Biochemist: What is the target, and what are the starting sequences?

Structural biologist: It is a flagellar protein from Bacillaceae, possibly just one domain, and the binder is a nanobody. Everything said here about structures and binding comes from computation, not measurement.

Biochemist: So the target is: MSQRNIDIAPQTWDKIAHKAIEANKMGVTEALFITANAALIVSTENNKVITVMDRDEATSQIFTKINGTIIIDK

And the starting nanobody is: QVQLQESGGGLVQAGGSLRLSCAASGTTVSDYTMGWYRQAPGKERELVAGIYLIGGTTYADSVKSRFTISRDNAKNTVYLQMNSLKPEDTAVYYCAAKRYDDEEYSYWGQGTQVTVSS

The predicted pose of the binder on its target:
């Protein structure tokens, strides 16, 4: 699988994992994560990153299948 | 309890390749944040590569594009593929694990020596 060269820091990956687990407990199954430099679609029930994009690409997208949004590092 | 066993180290010429393995027992590797650290004599241990719970990876700048971390859940094993090796990659390499909500790695393997000759 080819992925974009988007750098996400180790501590940010840990935060994403933590929040994905918490969101799943609240009934979220697919979530949009917004970080300082990236947007990610994460399956919280499969514990798996589906898509990673930079913030510029994300601004042109419409997210129709997510049922939760998590913002990291406000 | 988590136990980690590294293998695959050795002596290799510069420009060569090695693949390190970290077999885990007492847990499933996909439930932990896993990392490879290295420590050269007289230097501090440094994180070389990490693989996170949801599949993301990170690399130290000094090894980007040359090293690849991966995991095989069926074998409960994490790998470090090291290509285009340089003498400065000479170190003891350690597999490490932590829970996602811990700040520090708390489970460590015994280490495997990698020596890159010019």
């Amino acid at each position: 699988m080819s992925q974009r060269n988007i750098d996400i820091a180790p501590q940010t990956w840990d935060k994403i994992a933590h929040k994905a687990i918490e969101a799943n407990k609240m009934g979220v199954t697919e979530a949009l994560f917004i970080t300082a430099n990236a947007a990610l679609i994460v399956s919280t029930e499969n514990n798996k990153v589906i898509t990673v994009m930079d913030r510029d690409e994300a601004t042109s997208q419409i997210f129709t299948k997510i049922n939760g949004t998590i913002i990291i590092d406000k | 309890q988590v136990q980690l066993q590294e293998s695959g180290g050795g002596l290799v010429q510069a420009g060569g390749s090695l693949r390190l393995s970290c077999a885990a027992s007492g847990t499933t590797v996909s439930d932990y944040t896993m990392g490879w650290y290295r420590q050269a004599p007289g230097k501090e241990r440094e994180l070389v590569a990490g693989i996170y719970l949801i599949g993301g990876t990170t690399y130290a700048d000094s090894v980007k594009s040359r090293f690849t971390i991966s995991r095989d859940n069926a074998k409960n094993t994490v790998y470090l593929q090291m290509n285009s090796l340089k003498p400065e990659d000479t170190a003891v390499y350690y597999c490490a694990a932590k829970r996602y909500d811990d700040e520090e790695y708390s489970y460590w393997g015994q280490g495997t020596q990698v020596t890159v000759s010019s």

Where is the site?

Structural biologist: Numbering each chain sequentially, it spans the target's helix from Pro10 to Ile21, a strand from Asn47 to Val49, and loop residues near the N-terminus. The starting nanobody has no reliable pose. It is our first template, meaning the best design so far, on which each variant is built.

Biochemist: What happens with Ile54Leu and Gly56Ser in CDR2, plus Tyr100Asn in CDR3?

Structural biologist: The variant ranks worse. Neither design docks convincingly, so contacts cannot explain the difference.

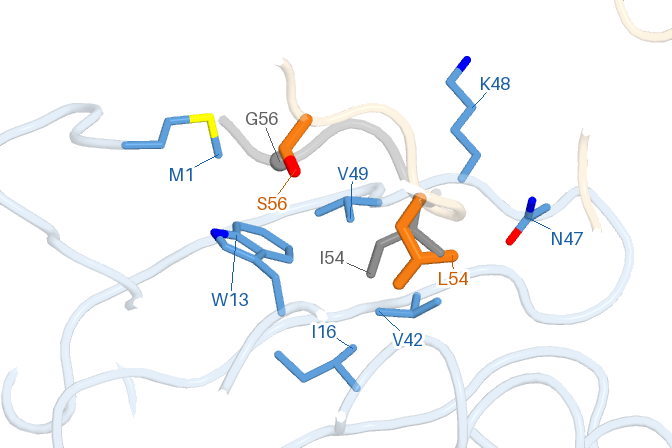
Ile54Leu and Gly56Ser near target Trp13 and Val49, with old side chains gray, new ones orange and target residues blue. Throughout, dashed lines are the polar contacts of just the one model drawn; the text follows the consensus of the predictions, so the two can differ.

Biochemist: And Tyr52His, Thr57Tyr and Thr58Phe, all in CDR2?

Structural biologist: Together they are predicted to improve binding greatly, and this becomes the template. A defined pose appears. His52 rests against target Trp13 and hydrogen-bonds to Asp14, while Phe58 lies on target Pro10. Tyr57 packs against target Gln3, with hydrogen bonds to Gln3 and Arg4. Rings plausibly suit these exposed surfaces, though the three changes share the credit.

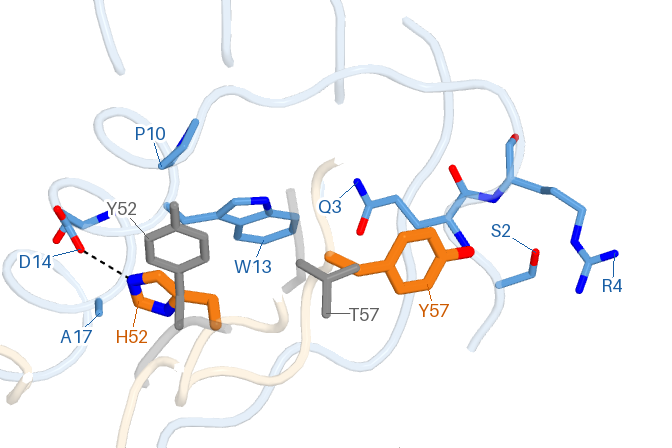
Tyr52His and Thr57Tyr with target Gln3, Arg4, Trp13 and Asp14.

Biochemist: What about Ile54Val alone?

Structural biologist: Predicted binding is essentially unchanged, so the template stays. Ile54 nestles among target Trp13, Ile16, Ala17, Asn47 and Lys48, and forms a backbone-to-backbone hydrogen bond with Val49. Valine keeps that bond and trades contact with Ile16 and Lys48 for packing against Val49. Either branched, nonpolar side chain seems to fit.

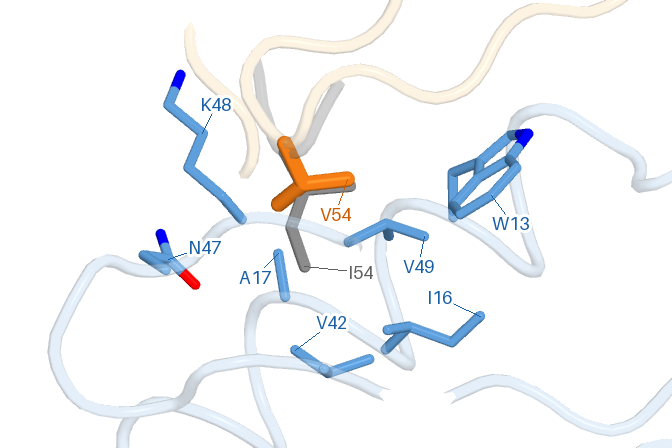
Ile54Val among target Trp13, Ile16, Ala17 and Val49.

Biochemist: Suppose Ile54Val comes with Gly56Met and Tyr57Arg?

Structural biologist: The modelled interaction gets much weaker, and the pose becomes uncertain. Valine is tolerated alone, so suspicion falls on the others. Methionine adds bulk where Gly56 only grazes target Gln3 and Trp13, and arginine replaces the ring lying against Gln3.

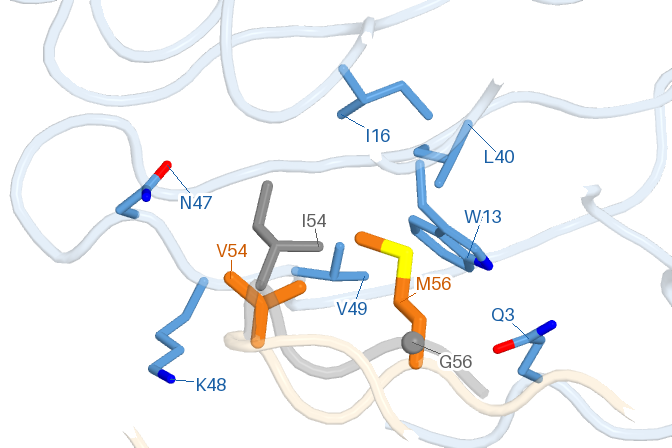
Ile54Val and Gly56Met overlaid on the template's pose, near target Gln3, Trp13 and Val49.

Biochemist: How do Ile54Phe, Tyr57Asp and Phe58Asn fare?

Structural biologist: They rank far worse, with no dependable pose. Position 54 grows, while small polar groups replace the rings on target Gln3 and Pro10. Any of these could be responsible.

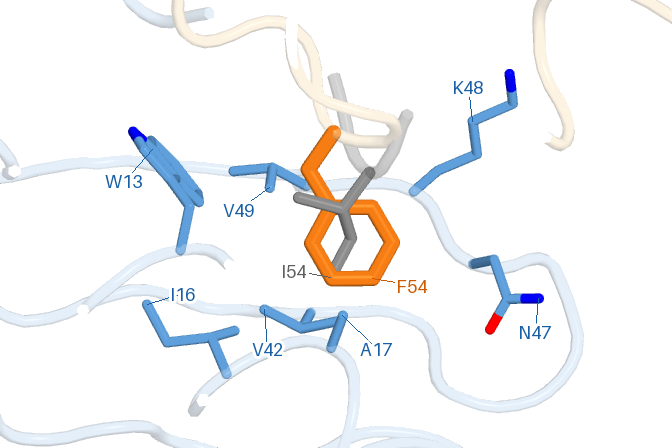
Ile54Phe among target Trp13, Ile16, Ala17 and Val49.

Biochemist: And Gly56Leu, Tyr57Thr and Phe58Glu?

Structural biologist: This variant is predicted to bind much more weakly and has no settled position. Glutamate seems a poor partner for the target's nonpolar Pro10, but the added bulk at 56 and missing ring at 57 may matter too.

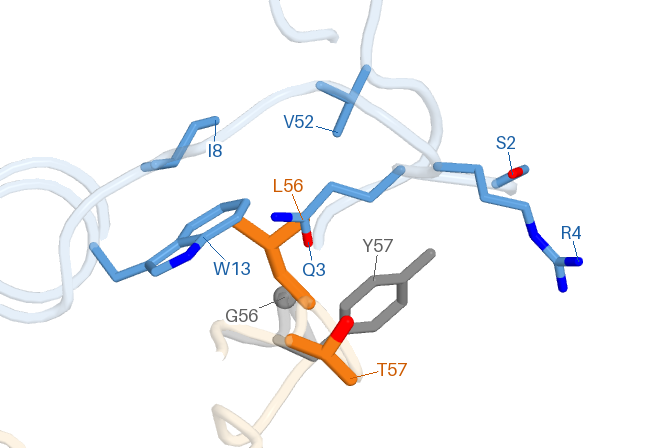
Tyr57Thr and Gly56Leu overlaid on the template's pose, near target Gln3, Arg4 and Trp13.

Biochemist: What about Gly56Val with Lys98Asn and Tyr100Phe in CDR3?

Structural biologist: The set is predicted to impair binding severely, and the docking becomes unreliable. In the template, Lys98 forms a salt bridge with target Asp14, and Tyr100 lies against His18 and Ile21. Neutral asparagine cannot supply that charge, though its effect is mixed with the other two.

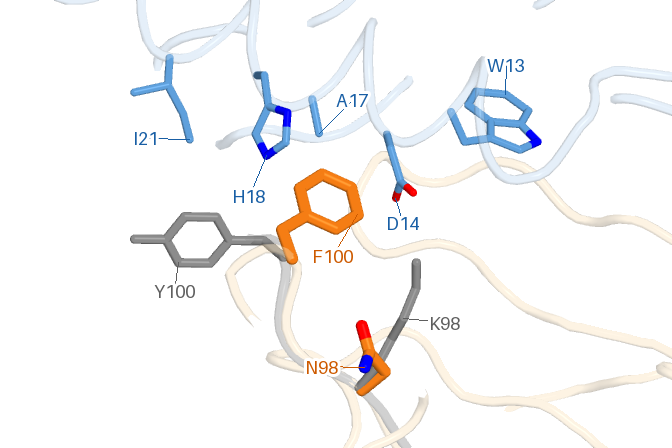
Tyr100Phe and Lys98Asn overlaid on the template's pose, beside target Asp14, His18 and Ile21.

Biochemist: What does Ile54Tyr do by itself?

Structural biologist: It ranks far worse, and the pose is no longer trustworthy. The space between the target's helix and strand takes isoleucine or valine, but probably cannot hold a large ring with a polar tip.

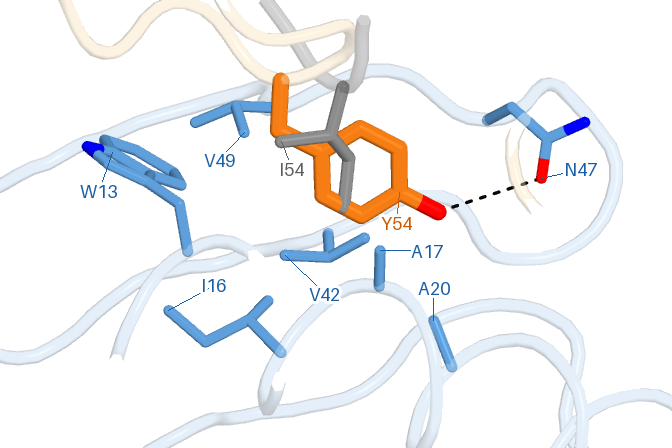
Ile54Tyr among target Trp13, Ile16, Ala17 and Val49.

Biochemist: And Tyr100Phe by itself?

Structural biologist: It is predicted to bind more tightly and becomes the template. The ring keeps target His18 and Ile21 and adds Ala17, so dropping the hydroxyl may suit this largely nonpolar patch. The gain comes although the binder's Tyr57 loses its hydrogen bonds to the backbone of target Gln3 and Arg4. It also suggests that the preceding triple change suffered from Val56 or Asn98.

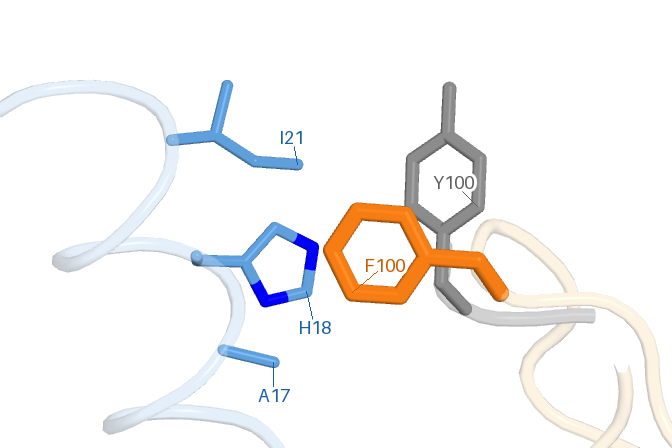
Tyr100Phe with target Ala17, His18 and Ile21.

Biochemist: What about Ser30Gln in CDR1, with Gly56Leu and Phe58Val?

Structural biologist: The modelled interaction gets far weaker, leaving no clear pose. Ser30 bonds to target Lys48 through its backbone, which glutamine could in principle also do. Crowding at 56 or reduced cover of target Pro10 seems likelier, but neither is isolated.

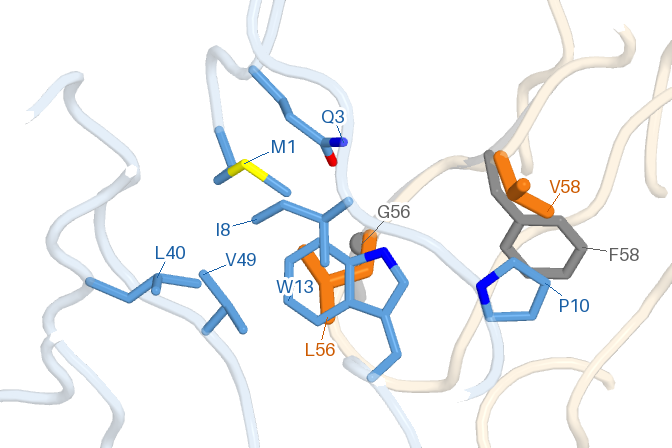
Gly56Leu and Phe58Val overlaid on the template's pose, near target Gln3, Pro10 and Trp13.

Biochemist: How does Tyr57Ser compare?

Structural biologist: It is predicted to impair binding. Serine retains the hydrogen bonds that this position's backbone makes to target Gln3 and Trp13, but loses the packing against Gln3. The ring therefore appears to contribute something of its own.

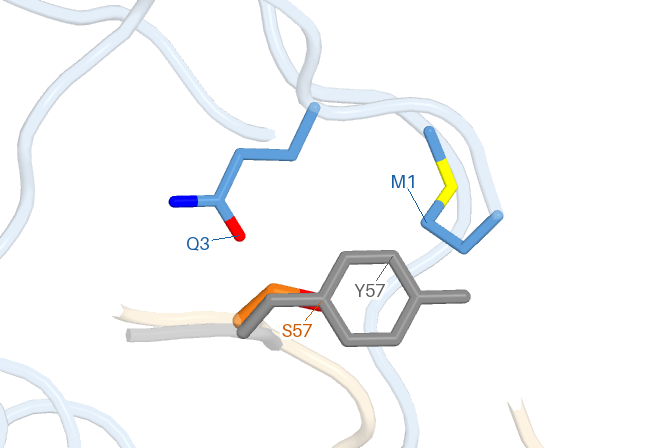
Tyr57Ser beside target Met1 and Gln3.

Biochemist: And Tyr57His, Phe58Tyr and Lys98Ser together?

Structural biologist: They rank much worse, although a pose survives. Tyr58 still covers target Pro10. His57 keeps the backbone bond to Trp13 but loses target Gln3, and Ser98 gives up the Asp14 salt bridge without a replacement. Both losses plausibly count.

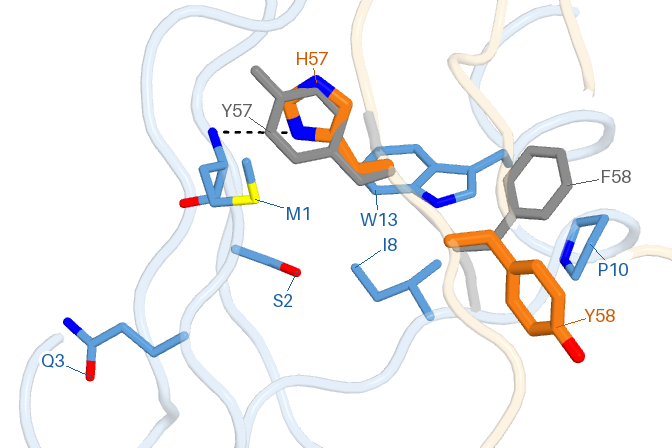
Tyr57His and Phe58Tyr near target Gln3, Pro10 and Trp13.

Biochemist: What comes of Ser30Met, His52Lys and Tyr57Ser?

Structural biologist: The variant is predicted to bind far more weakly, with no credible docking. Ser57 alone costs less, so the others probably add to the damage. Lysine might pair with target Asp14, but lacks histidine's flat face for Trp13.

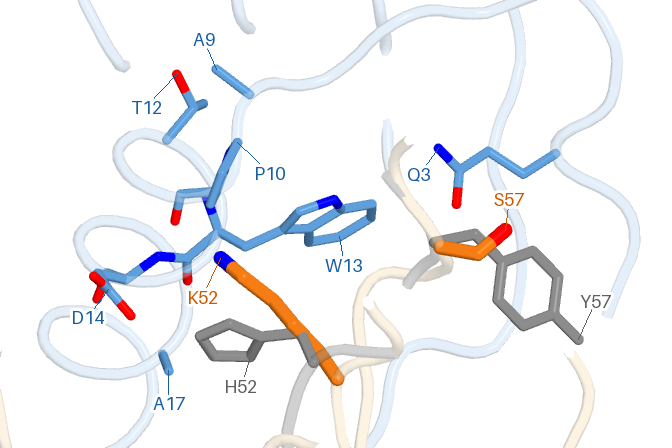
His52Lys and Tyr57Ser overlaid on the template's pose, near target Gln3, Trp13 and Asp14.

Biochemist: What about Lys98Arg?

Structural biologist: It ranks about level, and the template stays. Arginine preserves the salt bridge with target Asp14, and the binder's Tyr57 picks up contact with target Met1 to no evident benefit. Either positive side chain seems to serve.

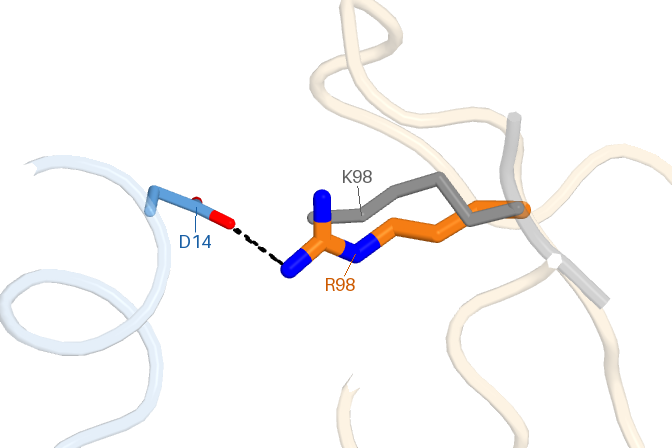
Lys98Arg beside target Asp14.

Biochemist: And His52Tyr, restoring the starting residue?

Structural biologist: The modelled interaction gets much weaker, and the pose is lost. This isolates His52 as important. Its compact ring both touches target Trp13 and hydrogen-bonds to Asp14, and tyrosine is probably too long to do both.

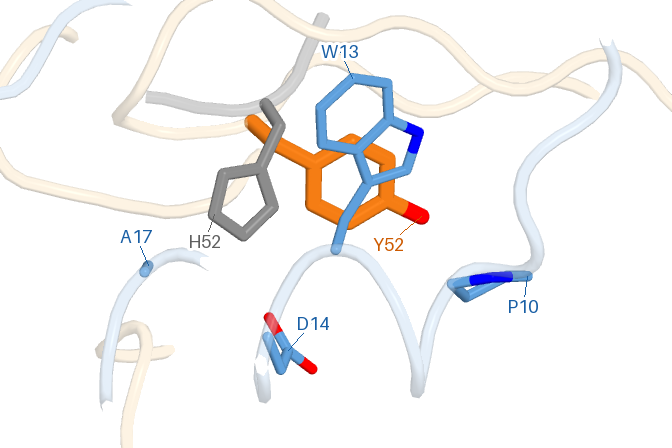
His52Tyr near target Pro10, Trp13, Asp14 and Ala17.

Biochemist: What does Tyr57Gly do?

Structural biologist: It is predicted to impair binding greatly, with no firm placement. Like serine, glycine gives up the packing against target Gln3. Its extra flexibility may also loosen the backbone that bonds to Gln3 and Trp13.

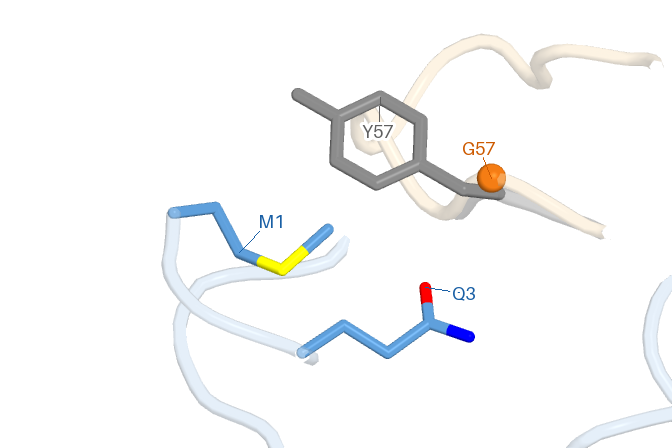
Tyr57Gly overlaid on the template's pose, beside target Met1 and Gln3.

Biochemist: And next door, Gly56Tyr?

Structural biologist: It ranks far worse and docks unreliably. Glycine hardly contacts target Gln3 and Trp13, yet every variant replacing it ranks lower. There may be no room for a side chain, or the loop may need a backbone shape that favors glycine.

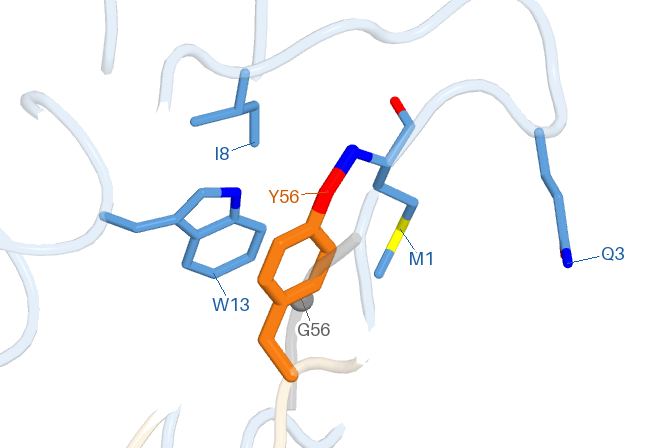
Gly56Tyr near target Gln3, Ile8 and Trp13.

Biochemist: What about Tyr57Pro?

Structural biologist: It is predicted to bind much more weakly, again without a defined pose. Proline removes the aromatic ring, restricts the backbone and has no amide hydrogen to donate, so it probably disrupts the bonding to target Gln3 and Trp13.

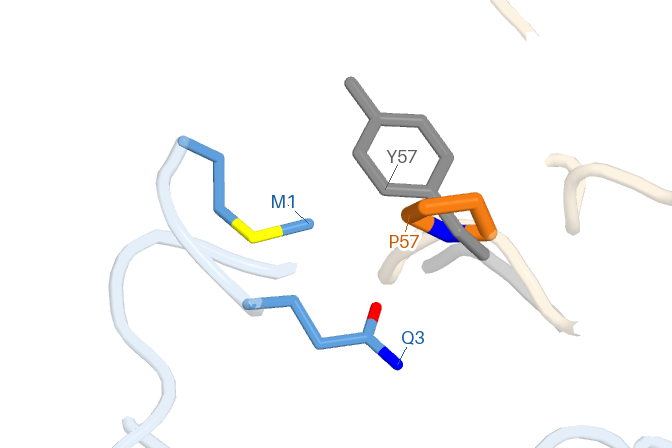
Tyr57Pro overlaid on the template's pose, beside target Met1 and Gln3.

Biochemist: And Thr33Val in CDR1, with Ile54Val and Lys98Arg?

Structural biologist: The combination is predicted to improve binding and becomes the template. Thr33 has no consistent target contact, whereas Val33 brushes Asp14. Val54 keeps its backbone bond to target Val49, and Arg98 the salt bridge. The binder's His52 gains a hydrogen bond to the backbone of Asp14, while its Ser30 loses the one to target Lys48. Val54 and Arg98 each make little difference alone, which hints at Val33 or a joint effect, but Val33 is never tested separately.

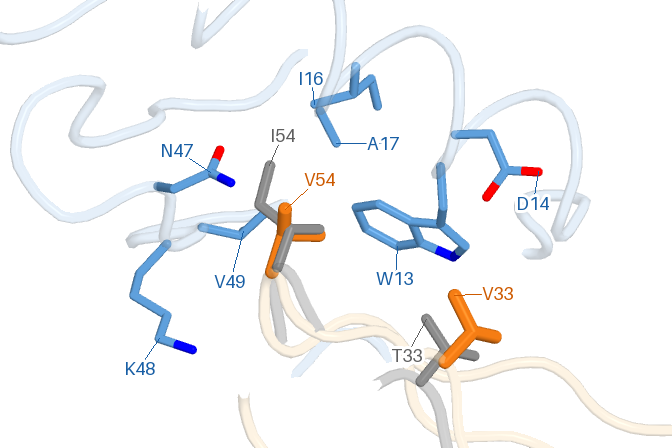
Ile54Val and Thr33Val with target Trp13, Asp14, Ala17 and Val49.

Biochemist: Which design is best overall?

Structural biologist: That one. It carries Thr33Val, Tyr52His, Ile54Val, Thr57Tyr, Thr58Phe, Lys98Arg and Tyr100Phe, ranks far better than the start and has a confidently predicted interface. Its sequence is: QVQLQESGGGLVQAGGSLRLSCAASGTTVSDYVMGWYRQAPGKERELVAGIHLVGGYFYADSVKSRFTISRDNAKNTVYLQMNSLKPEDTAVYYCAARRFDDEEYSYWGQGTQVTVSS

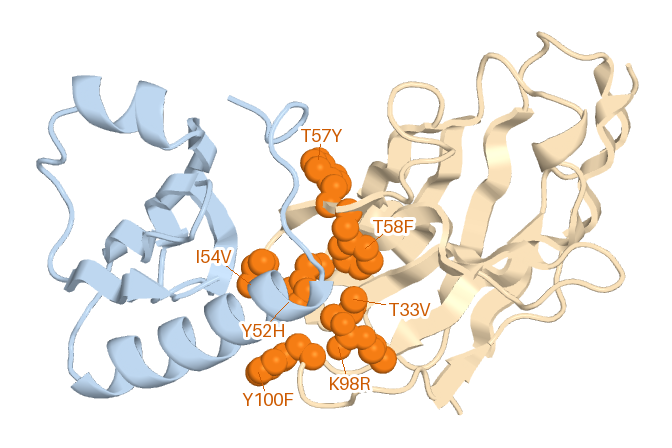
The whole final complex, with the target pale blue, the binder pale orange and side chains differing from the start as orange spheres.

Biochemist: So what does this target want from a binder?

Structural biologist: The predictions favor a CDR2 fitted around target Trp13. That means histidine at 52, also reaching target Asp14, and valine or isoleucine at 54, between the helix and strand. They favor glycine at 56 and tyrosine at 57, against target Gln3. An aromatic ring at 58 covers target Pro10, though that position is never varied alone. Backbone hydrogen bonds from binder positions 53, 54 and 57 tie the loop to the target.

In CDR3, they favor lysine or arginine at 98 for target Asp14, and phenylalanine at 100 for target Ala17, His18 and Ile21. Valine at 33 may help. In the framework, Lys64 pairs with target Asp7, while Arg71 sits near the like-charged target Lys48, and neither is tested.

The predictions argue against tyrosine at 52, large rings at 54, side chains at 56, serine, glycine or proline at 57 and, less directly, losing the positive charge at 98.